Side-chain recognition of an ArsR/SmtB family regulator by an antibody Fv

A helical surface that mixes hydrocarbon side chains with acids, bases and amides poses two problems at once: a binder must cover the nonpolar groups closely and find partners for the polar groups it strips of water. The target here, an ArsR/SmtB family metalloregulator from Nicoliella spurrieriana, presented such a surface. All structures and outcomes below were computed, and remain plausible predictions that no experiment has checked.

Target sequence: MLSNINRLKILYLLDGQALSVNQIAEAIQLEQSAVSHQLKILRDFQLVNVNQVGKNKEYQVDDPHIFDIINEAVEHSDHVMRGVEHGK

Starting Fv: VH: EVQLVESGAEVKKPGSSVKVSCMASGGTFSTQGFSWVRQAPGQGLEWMGGIFVRSGTTNYAQKFQGRVTITADASTSTVYMELSSLRSEDTAVYYCARIEIVDSGFKITSILDVWGQGTTVTVSS VL: QSALTQPASLSGSPGQSITISCSGSSSNVRRLDAVSWYQQHPGKAPKLIIYDDSKRPSGVSDRLSGSKSGTTASLTISGLQAEDEADYYCSSNKYFFKSVFGGGTKLTVL

This is the structural model for those sequences.
């Protein structure tokens, strides 16, 4: 599930906000069909919900534990990068 | 390279509205986003809202929701911020700034990489 | 929404190094967001000096460096000079989400 970089980007964007397919596609520079495909996968795993807001659908994350996992991955990556900078 | 030039200083009465313009040159206007940030005398920076031109999507700080409107005119490459129901605490310098999207691994964030010179709006009776 | 806390003022002498802190709440959102720093001289517009925690835009001195650990970001200015006297703001925000600025730090060079 989280090995796909585009799904990680989508989950990152949906932390604390609800966005439409068009807004997500604009942010990550992908075609709307590719974003919709990733959102379907995330919905099938019950990681995101969809709501109708006016004429558009908006997606949001239901389970905040996903952000804990993402935070751990980011902290590990940042820790390694800072270690390299200090060791120079 | 993108440059932002804002409209001139304004003096306004309480209860009125102000509309500040921000003309962008360089780059492709339709693919850009812009924020409005204000700074009251002796105070810090306060984000008011922003717009992405292509989608027309706006986002406003809750403090200004209902009083601020941000629009864009692609034919003149100009972004506007209109603030209504002015009060003395709205006295500030109003900056426009270009939003740059930063993709660093899976993080998608934004920064304000180009700033206008600021427009002083003074609200006094 | 997370608030960003900075010291209101700091001072240093020419040639010294100084570090300006920027602390967020313990919210998980802050650990995901990249931090940027802005410098503002009196009467001037803010200028981006650090983005993505530690990267410098072209033309920004390598005396300025940024770092982040957990919910705290730091801006370090080495070899302090008179032109470093300015206000400094940290910021952390996602695409399409509110821009959040710290309260600002007035740096005085004595």
């Amino acid at each position: 599930m989280l090995s796909n970089i585009n799904r990680l980007k989508i989950l990152y964007l949906l932390d604390g906000q609800a966005l439409s397919v068009n807004q997500i596609a604009e942010a990550i520079q992908l075609e709307q069909s590719a974003v919709s495909h990733q959102l379907k996968i995330l919905r099938d795993f019950q990681l995101v919900n969809v709501n109708q807001v006016g004429k558009n659908k908006e997606y949001q994350v239901d389970d905040p534990h996903i952000f804990d996992i993402i935070n751990e991955a980011v902290e590990h990556s940042d820790h390694v990068m800072r270690g390299v900078e200090h060791g120079k | 390279e993108v440059q932002l030039v804002e409209s001139g200083a304004e003096v306004k009465k309480p209860g009125s509205s102000v509309k500040v313009s921000c003309m962008a040159s360089g780059g492709t206007f339709s693919t850009q986003g812009f924020s409005w940030v204000r700074q009251a005398p002796g105070q810090g920076l306060e984000w008011m809202g922003g717009i992405f031109v292509r989608s027309g999507t706006t986002n406003y700080a809750q403090k200004f929701q209902g009083r601020v409107t941000i629009t864009a005119d692609a034919s003149t490459s100009t972004v506007y911020m209109e603030l209504s129901s002015l009060r003395s605490e709205d006295t500030a310098v109003y900056y426009c700034a270009r939003i740059e999207i930063v993709d660093s691994g899976f993080k998608i964030t934004s920064i304000l990489d180009v700033w206008g010179q600021g427009t002083t709006v003074t609200v006094s009776s | 929404q997370s608030a960003l806390t900075q010291p209101a003022s700091l001072s240093g002498s020419p040639g010294q190094s100084i570090t300006i802190s920027c602390s967020g709440s313990s919210s998980n959102v802050r650990r995901l967001d990249a931090v940027s720093w802005y410098q503002q001289h009196p009467g001037k517009a803010p200028k981006l000096i650090i983005y993505d925690d530690s990267k410098r835009p072209s033309g920004v001195s390598d005396r300025l460096s940024g770092s982040k650990s957990g919910t705290t970001a730091s801006l370090t200015i080495s070899g302090l000079q008179a032109e470093d006297e300015a206000d400094y703001y940290c910021s952390s925000n996602k695409y399409f989400f509110k821009s959040v600025f710290g309260g600002g730090t007035k740096l005085t060079v004595l």

Binder residues carry the prefix HC (heavy chain) or LC (light chain) and are numbered sequentially along each chain; residues without a prefix belong to the target. At the start, CDR-H3 lay against the target's helices, with HC Asp103 forming a salt bridge to Lys9 and HC residues 106 to 109 supplying packing. LC Arg31 paired with Glu75, LC Lys94 reached the backbone of Asp15, and LC Tyr95 rested on Glu26 and Ala27. Each candidate was made from the incumbent, the best design so far, and its substitutions were kept only if it outperformed that design.

(1) HC F106M and HC I108F altered CDR-H3, where HC Phe106 had packed on Leu8, Tyr12 and Val74, and HC Ile108 on Lys9, Leu13, Ala27 and Ile28. Predicted affinity fell sharply. No reliable binding mode emerged, and the effects of the two substitutions could not be separated.

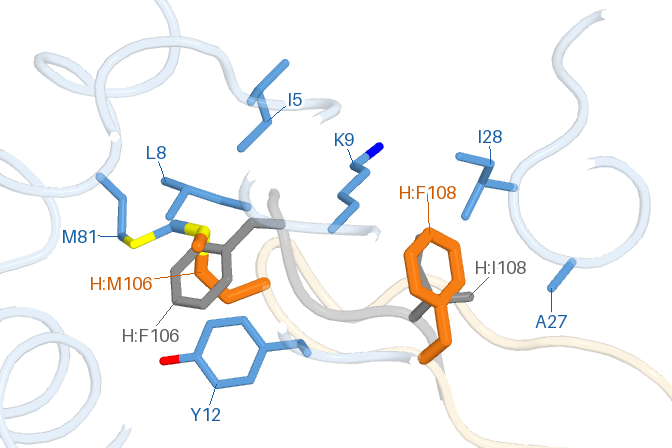
HC F106M and I108F near Leu8, Lys9, Tyr12 and Ile28, with old side chains gray, new ones orange and target residues blue. Dashes in these pictures mark polar contacts in a single prediction; the text goes by what most predictions agree on, which may be fewer bonds.

(2) HC I108Y alone replaced the isoleucine lying against Lys9, Leu13, Ala27 and Ile28. The substitution was predicted to be damaging, and the Fv could not be placed with confidence. A long, flat phenol probably fitted poorly where a compact, branched hydrocarbon had sat.

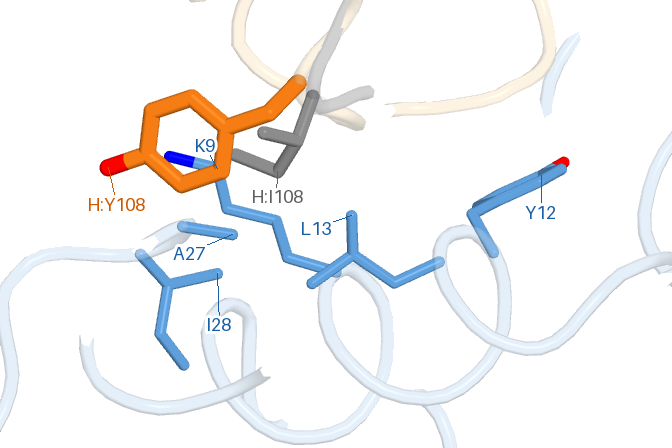
HC I108Y with Lys9, Tyr12, Leu13, Ala27 and Ile28.

(3) HC F52N changed a CDR-H2 ring that grazed Glu26, while LC D33E lengthened a CDR-L1 acid with no persistent target contact. The modelled interface deteriorated. The pose became uncertain, which the sparse original contacts did not explain.

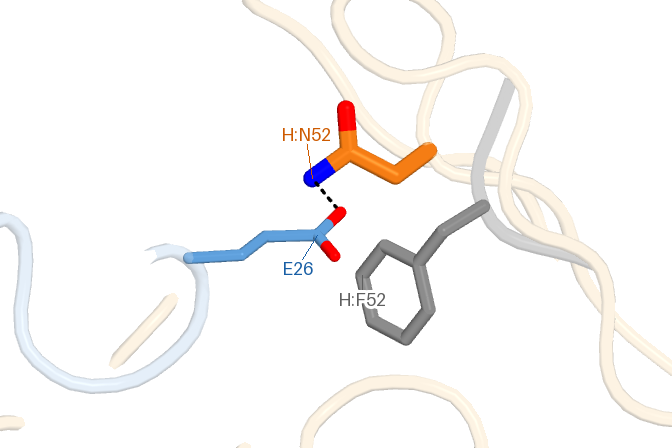
HC F52N beside Glu26.

(4) HC F52I replaced the same ring near Glu26, and LC K94G removed the CDR-L3 side chain hydrogen-bonded to the Asp15 backbone. Together they were predicted to be severely damaging, leaving no dependable pose. Losing the lysine's bond and loosening its loop may have contributed, although neither substitution was tested alone.

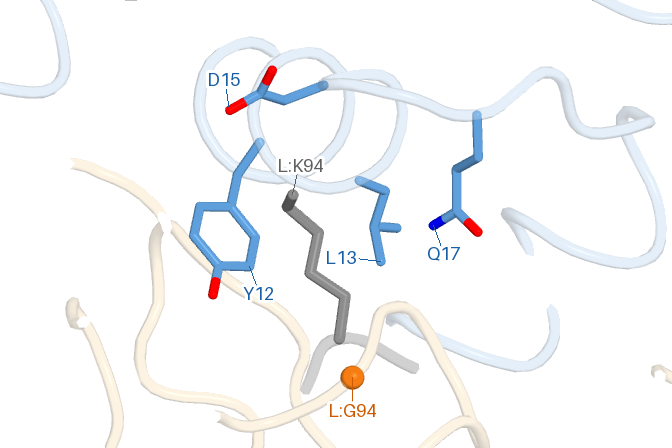
LC K94G near Tyr12, Leu13, Asp15 and Gln17, with the variant laid onto the earlier design's pose.

(5) HC R54L exchanged a CDR-H2 arginine that only brushed Glu26 for a hydrocarbon. Predicted affinity fell. The leucine made equally slight contact, and the pose shifted, with LC Tyr95 now packing on Gln17. A positive charge near the glutamate may have helped even without a salt bridge.

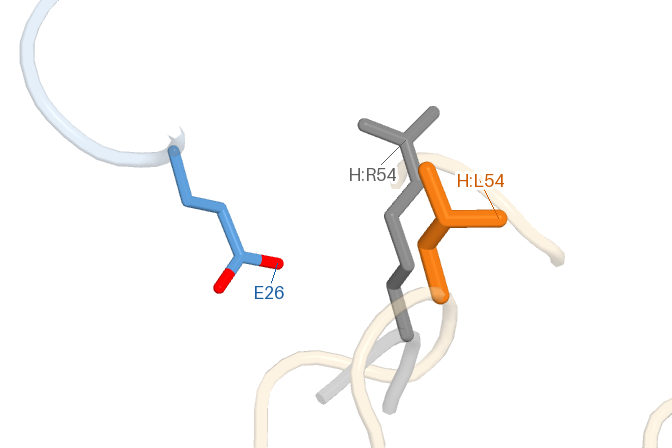
HC R54L beside Glu26.

(6) HC G105E added an acid to CDR-H3 where glycine had lightly touched Ile5 and Lys9; LC S54K changed a CDR-L2 residue with no steady contact. The modelled interface deteriorated. The glutamate skimmed Ile5, Lys9 and Met81 without forming a salt bridge, and the lysine found no partner, so neither new charge had an evident use.

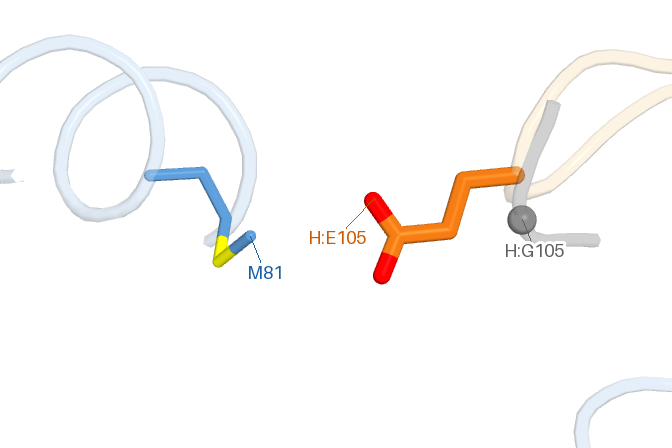
HC G105E beside Met81.

(7) HC F106V shrank the side chain packed on Leu8, Tyr12 and Val74. Predicted affinity rose, and this candidate became the incumbent. The valine kept all three contacts, added packing on Ala73 and Ser77, and formed a backbone hydrogen bond to Ser77. Elsewhere, LC Arg30 gained a salt bridge to Asp15 and packing on Phe67. The smaller side chain probably let the loop settle closer to the helix.

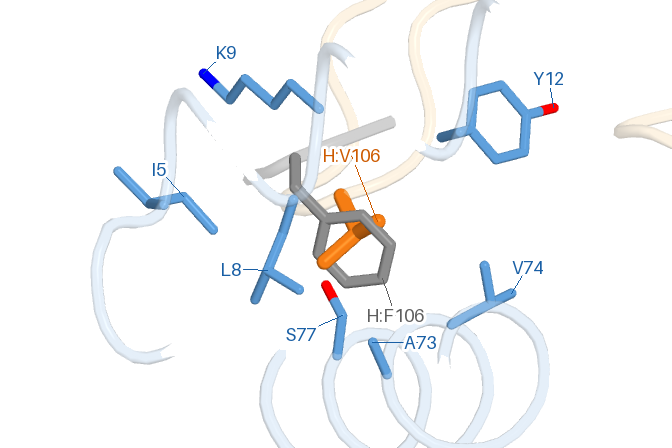
HC F106V among Leu8, Tyr12, Ala73, Val74 and Ser77.

(8) HC F52L replaced a ring now packed on Glu26, and LC R30Y replaced the CDR-L1 arginine engaging Asp15 and Phe67. The modelled interface deteriorated markedly. The leucine still met Glu26, but the tyrosine instead bonded to the Pro64 backbone and packed on Asp68. In the shifted pose, HC Val106 lost Ala73 and Ser77. The new contacts apparently did not repay these losses and that of the salt bridge.

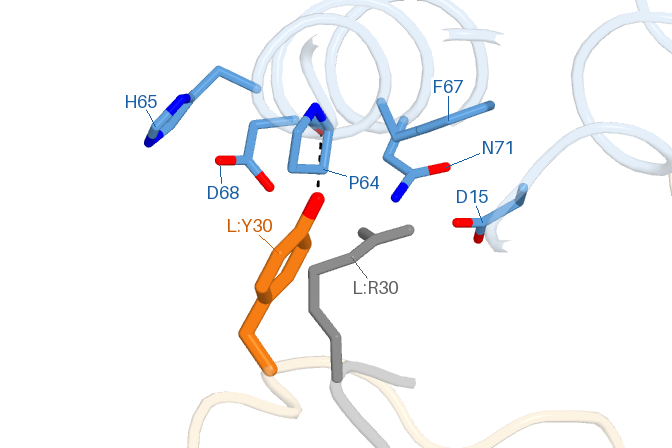
LC R30Y with Asp15, Pro64, Phe67 and Asp68.

(9) HC I108W enlarged the residue against Lys9, Leu13, Ala27 and Ile28, while LC R30I removed the charge paired with Asp15. Predicted affinity fell steeply, and no credible pose remained. The second substitution clouded attribution, but every aromatic tried at HC 108 had left the pose uncertain, suggesting limited room there.

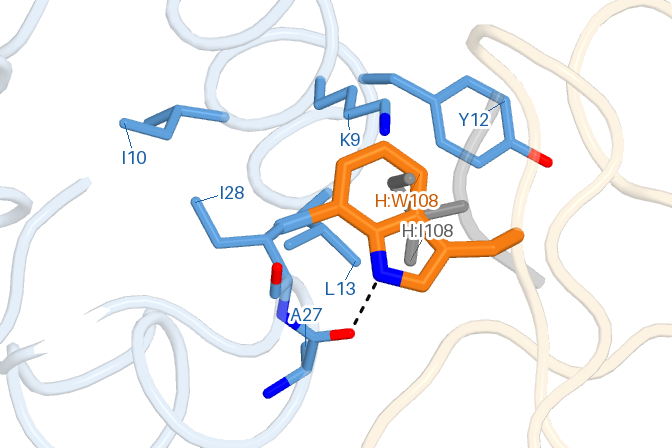
HC I108W with Lys9, Tyr12, Leu13, Ala27 and Ile28.

(10) LC L32R introduced a cation at a CDR-L1 position without lasting target contact. It was predicted to be damaging. The arginine formed salt bridges to Asp15 and Asp68 and packed on Asp15 and Phe67, yet the pose moved and HC Val106 lost Ala73 and Ser77. Attractive charge pairs seemed to have been bought at the cost of the CDR-H3 fit.

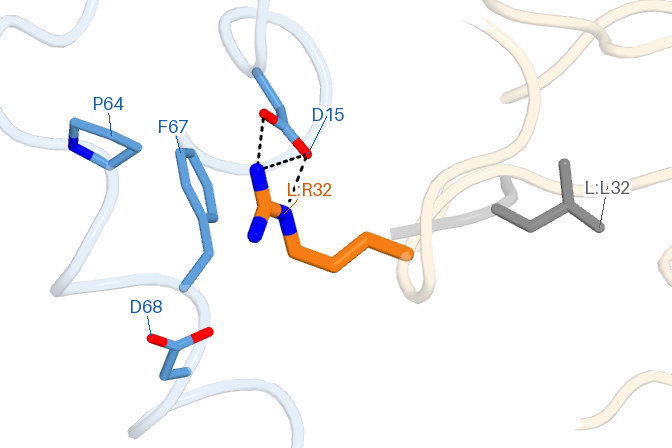
LC L32R with Asp15, Pro64, Phe67 and Asp68, with the old binder laid onto the new pose.

(11) HC R54L was tried again, now in the HC Val106 incumbent, where the arginine had no steady contact. This time predicted affinity fell sharply. The leucine grazed Glu26, LC Asp33 came close to the like-charged Asp15, and HC Val106 lost Ala73 and Ser77. The arginine's contribution was presumably indirect, perhaps through longer-range electrostatics or loop shape.

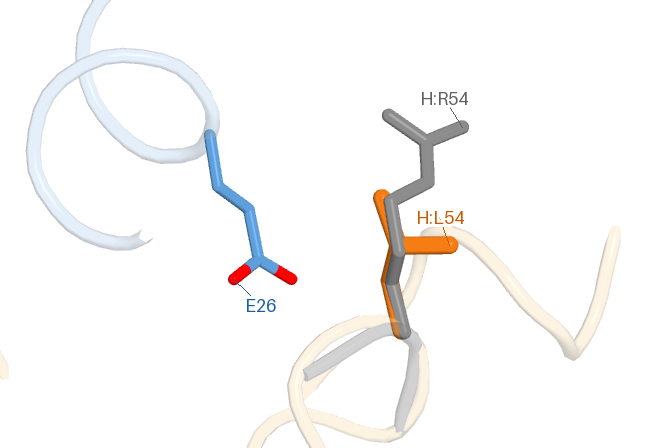
HC R54L beside Glu26, with the old binder laid onto the new pose.

(12) HC K107T shortened a lysine that packed on Tyr12 and Val74 and paired with Asp78; LC N28D changed a CDR-L1 residue with no regular contact. The pair was predicted to be strongly damaging. Threonine retained only Tyr12, the aspartate found no partner, and HC Val106 again lost Ala73 and Ser77. A likely factor was that threonine lacked both lysine's reach and its charge.

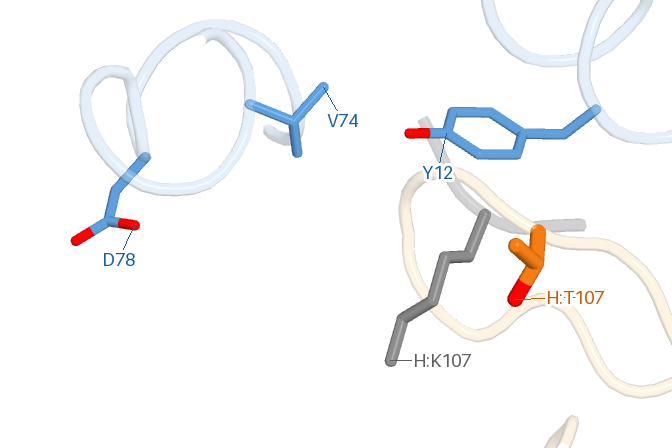
HC K107T with Tyr12, Val74 and Asp78.

(13) HC V106F restored the original ring in place of the valine contacting Leu8, Tyr12, Ala73, Val74 and Ser77, and HC K107G deleted the side chain spanning Tyr12, Val74 and Asp78. The modelled interface deteriorated greatly, with no well-defined pose. Reversing a favorable substitution while stripping its neighbor probably left the loop poorly anchored.

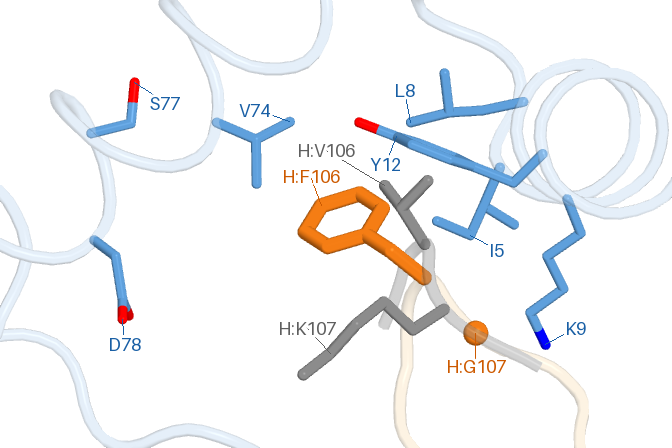
HC V106F and K107G with Leu8, Tyr12, Val74, Ser77 and Asp78.

(14) HC D103Y and HC K107P replaced the residues forming salt bridges to Lys9 and Asp78, respectively. A large fall in predicted affinity followed. The tyrosine packed on and hydrogen-bonded to Gln29, while proline kept only Tyr12. The pose shifted, LC Lys94 gained packing on Asp15, and HC Val106 lost Ala73 and Ser77. The missing charge pairs and proline's backbone constraint could each have contributed.

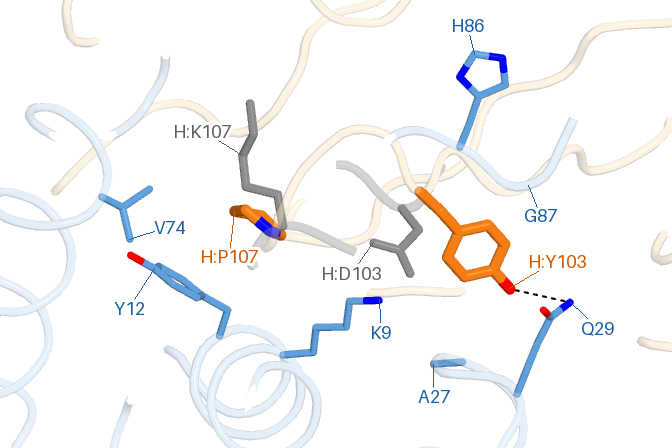
HC D103Y and K107P with Lys9, Tyr12, Gln29 and Val74.

(15) HC G105S placed a small side chain on the glycine that lightly touched Ile5, Lys9 and Ser77. The substitution was predicted to be severely damaging. Serine no longer reached Ser77, and HC Val106 traded Ala73 and Ser77 for Ile5, while LC Phe96 gained Leu13. Taken with the earlier glutamate candidate, this suggested that the loop needed glycine's small size or backbone freedom.

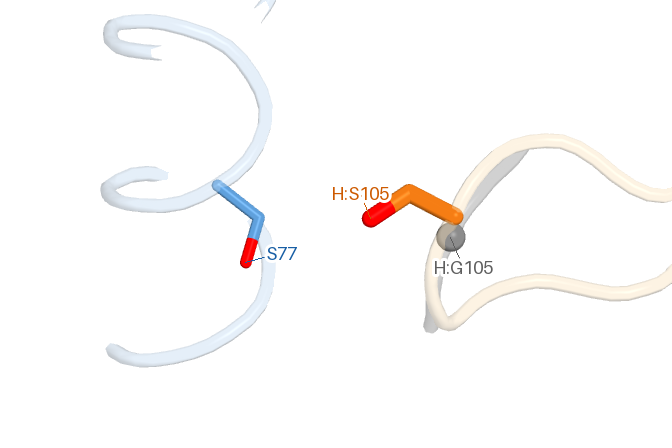
HC G105S beside Ser77.

(16) HC F52Y added a hydroxyl to the ring packed on Glu26, and HC T57S removed a methyl from the CDR-H2 residue packed on Gln23. The modelled interface improved, and both passed into the new incumbent. The serine hydrogen-bonded to Gln23, whereas the tyrosine only brushed Glu26. HC Arg54 gained packing on Glu26, HC Ser55 a backbone hydrogen bond to it, and LC Lys94 packing on Leu13; HC Thr109 lost Tyr12. CDR-H2 appeared better matched to this polar patch, though neither substitution could be credited alone.

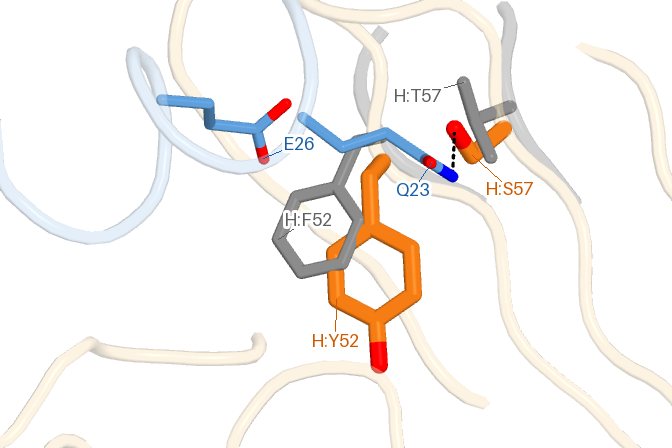
HC T57S and F52Y with Gln23 and Glu26, with the old binder laid onto the new pose.

(17) LC D33L replaced an aspartate that now packed on and hydrogen-bonded to Tyr12. LC K94L replaced the lysine that bonded to the Tyr12 and Asp15 backbones and packed on Tyr12 and Leu13. Predicted affinity fell steeply. LC Leu33 made no steady contact, and LC Leu94 merely grazed Gln17. LC Leu32 picked up Tyr12 and HC Tyr52 packed on Glu26, but the heavy chain lost its links from HC Arg54 to Glu26, HC Ser57 to Gln23 and HC Lys107 to Asp78. Leucine side chains cannot hydrogen-bond, which probably mattered here.

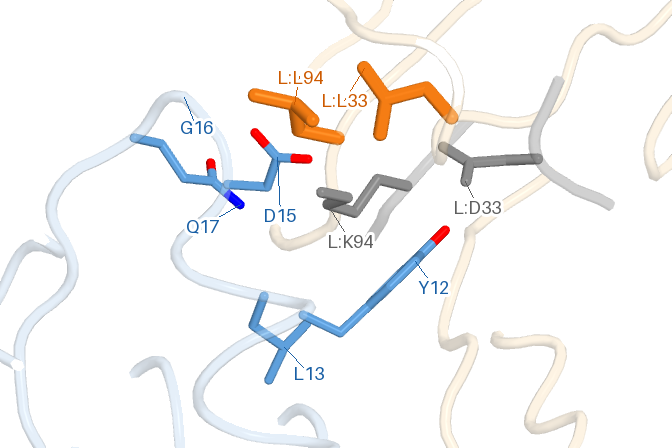
LC K94L and D33L with Tyr12, Leu13, Asp15 and Gln17.

(18) HC G33S added a hydroxyl at a CDR-H1 position with no persistent contact, and LC F97T replaced a CDR-L3 ring packed on Gly16 and Gln17. The pair was predicted to be advantageous and was retained. The serine hydrogen-bonded to Glu26, while the threonine only skimmed Gln17; LC Asp33 lost its packing on Tyr12 but kept its hydrogen bond. The new bond to Glu26 was a plausible source of the gain, although it was not isolated.

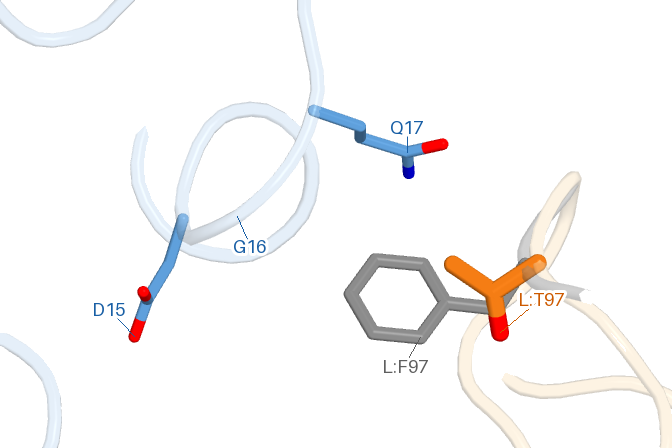
LC F97T with Asp15, Gly16 and Gln17.

This last candidate was the best overall, with a confidently modelled interface and a predicted affinity far above that of the start. It carried HC G33S, F52Y, T57S and F106V, together with LC F97T.

Final Fv: VH: EVQLVESGAEVKKPGSSVKVSCMASGGTFSTQSFSWVRQAPGQGLEWMGGIYVRSGSTNYAQKFQGRVTITADASTSTVYMELSSLRSEDTAVYYCARIEIVDSGVKITSILDVWGQGTTVTVSS VL: QSALTQPASLSGSPGQSITISCSGSSSNVRRLDAVSWYQQHPGKAPKLIIYDDSKRPSGVSDRLSGSKSGTTASLTISGLQAEDEADYYCSSNKYFTKSVFGGGTKLTVL

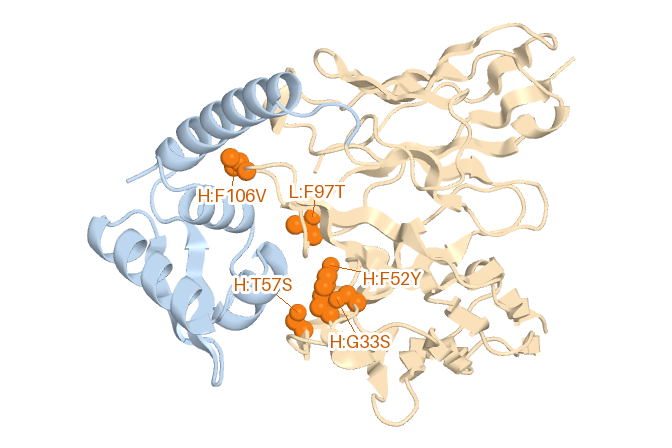
The final complex, with the target pale blue, the binder pale orange and side chains that differ from the start as orange spheres.

The predictions favored a compact CDR-H3 against the helices: glycine at HC 105, valine at HC 106 against Leu8, Val74 and Ser77, and isoleucine at HC 108 against Lys9, Tyr12, Leu13, Ala27 and Ile28. Complementary charges bordered this core, with HC Asp103 facing Lys9, HC Lys107 facing Asp78 and LC Lys55 facing Glu85.

The polar patch was best served by small hydroxyl side chains, HC Ser33 and HC Ser55 for Glu26 and HC Ser57 for Gln23, with arginine kept at HC 54. On the light chain, the favored design used LC Asp33 to hydrogen-bond to Tyr12 and LC Lys94 to reach the Tyr12 and Asp15 backbones. The rings of LC Tyr95 and LC Phe96 covered Glu26, along with Ala27 and Leu19, respectively. Several of these preferences rested on paired substitutions or modelled contacts alone.

The predictions disfavored aromatic bulk at HC 106 and HC 108, added side chains at HC 105, and leucine at HC 54. Candidates that gave up the lysine at HC 107 or LC 94 also fared poorly, and new peripheral salt bridges brought no predicted benefit when they came with a loss of CDR-H3 contacts.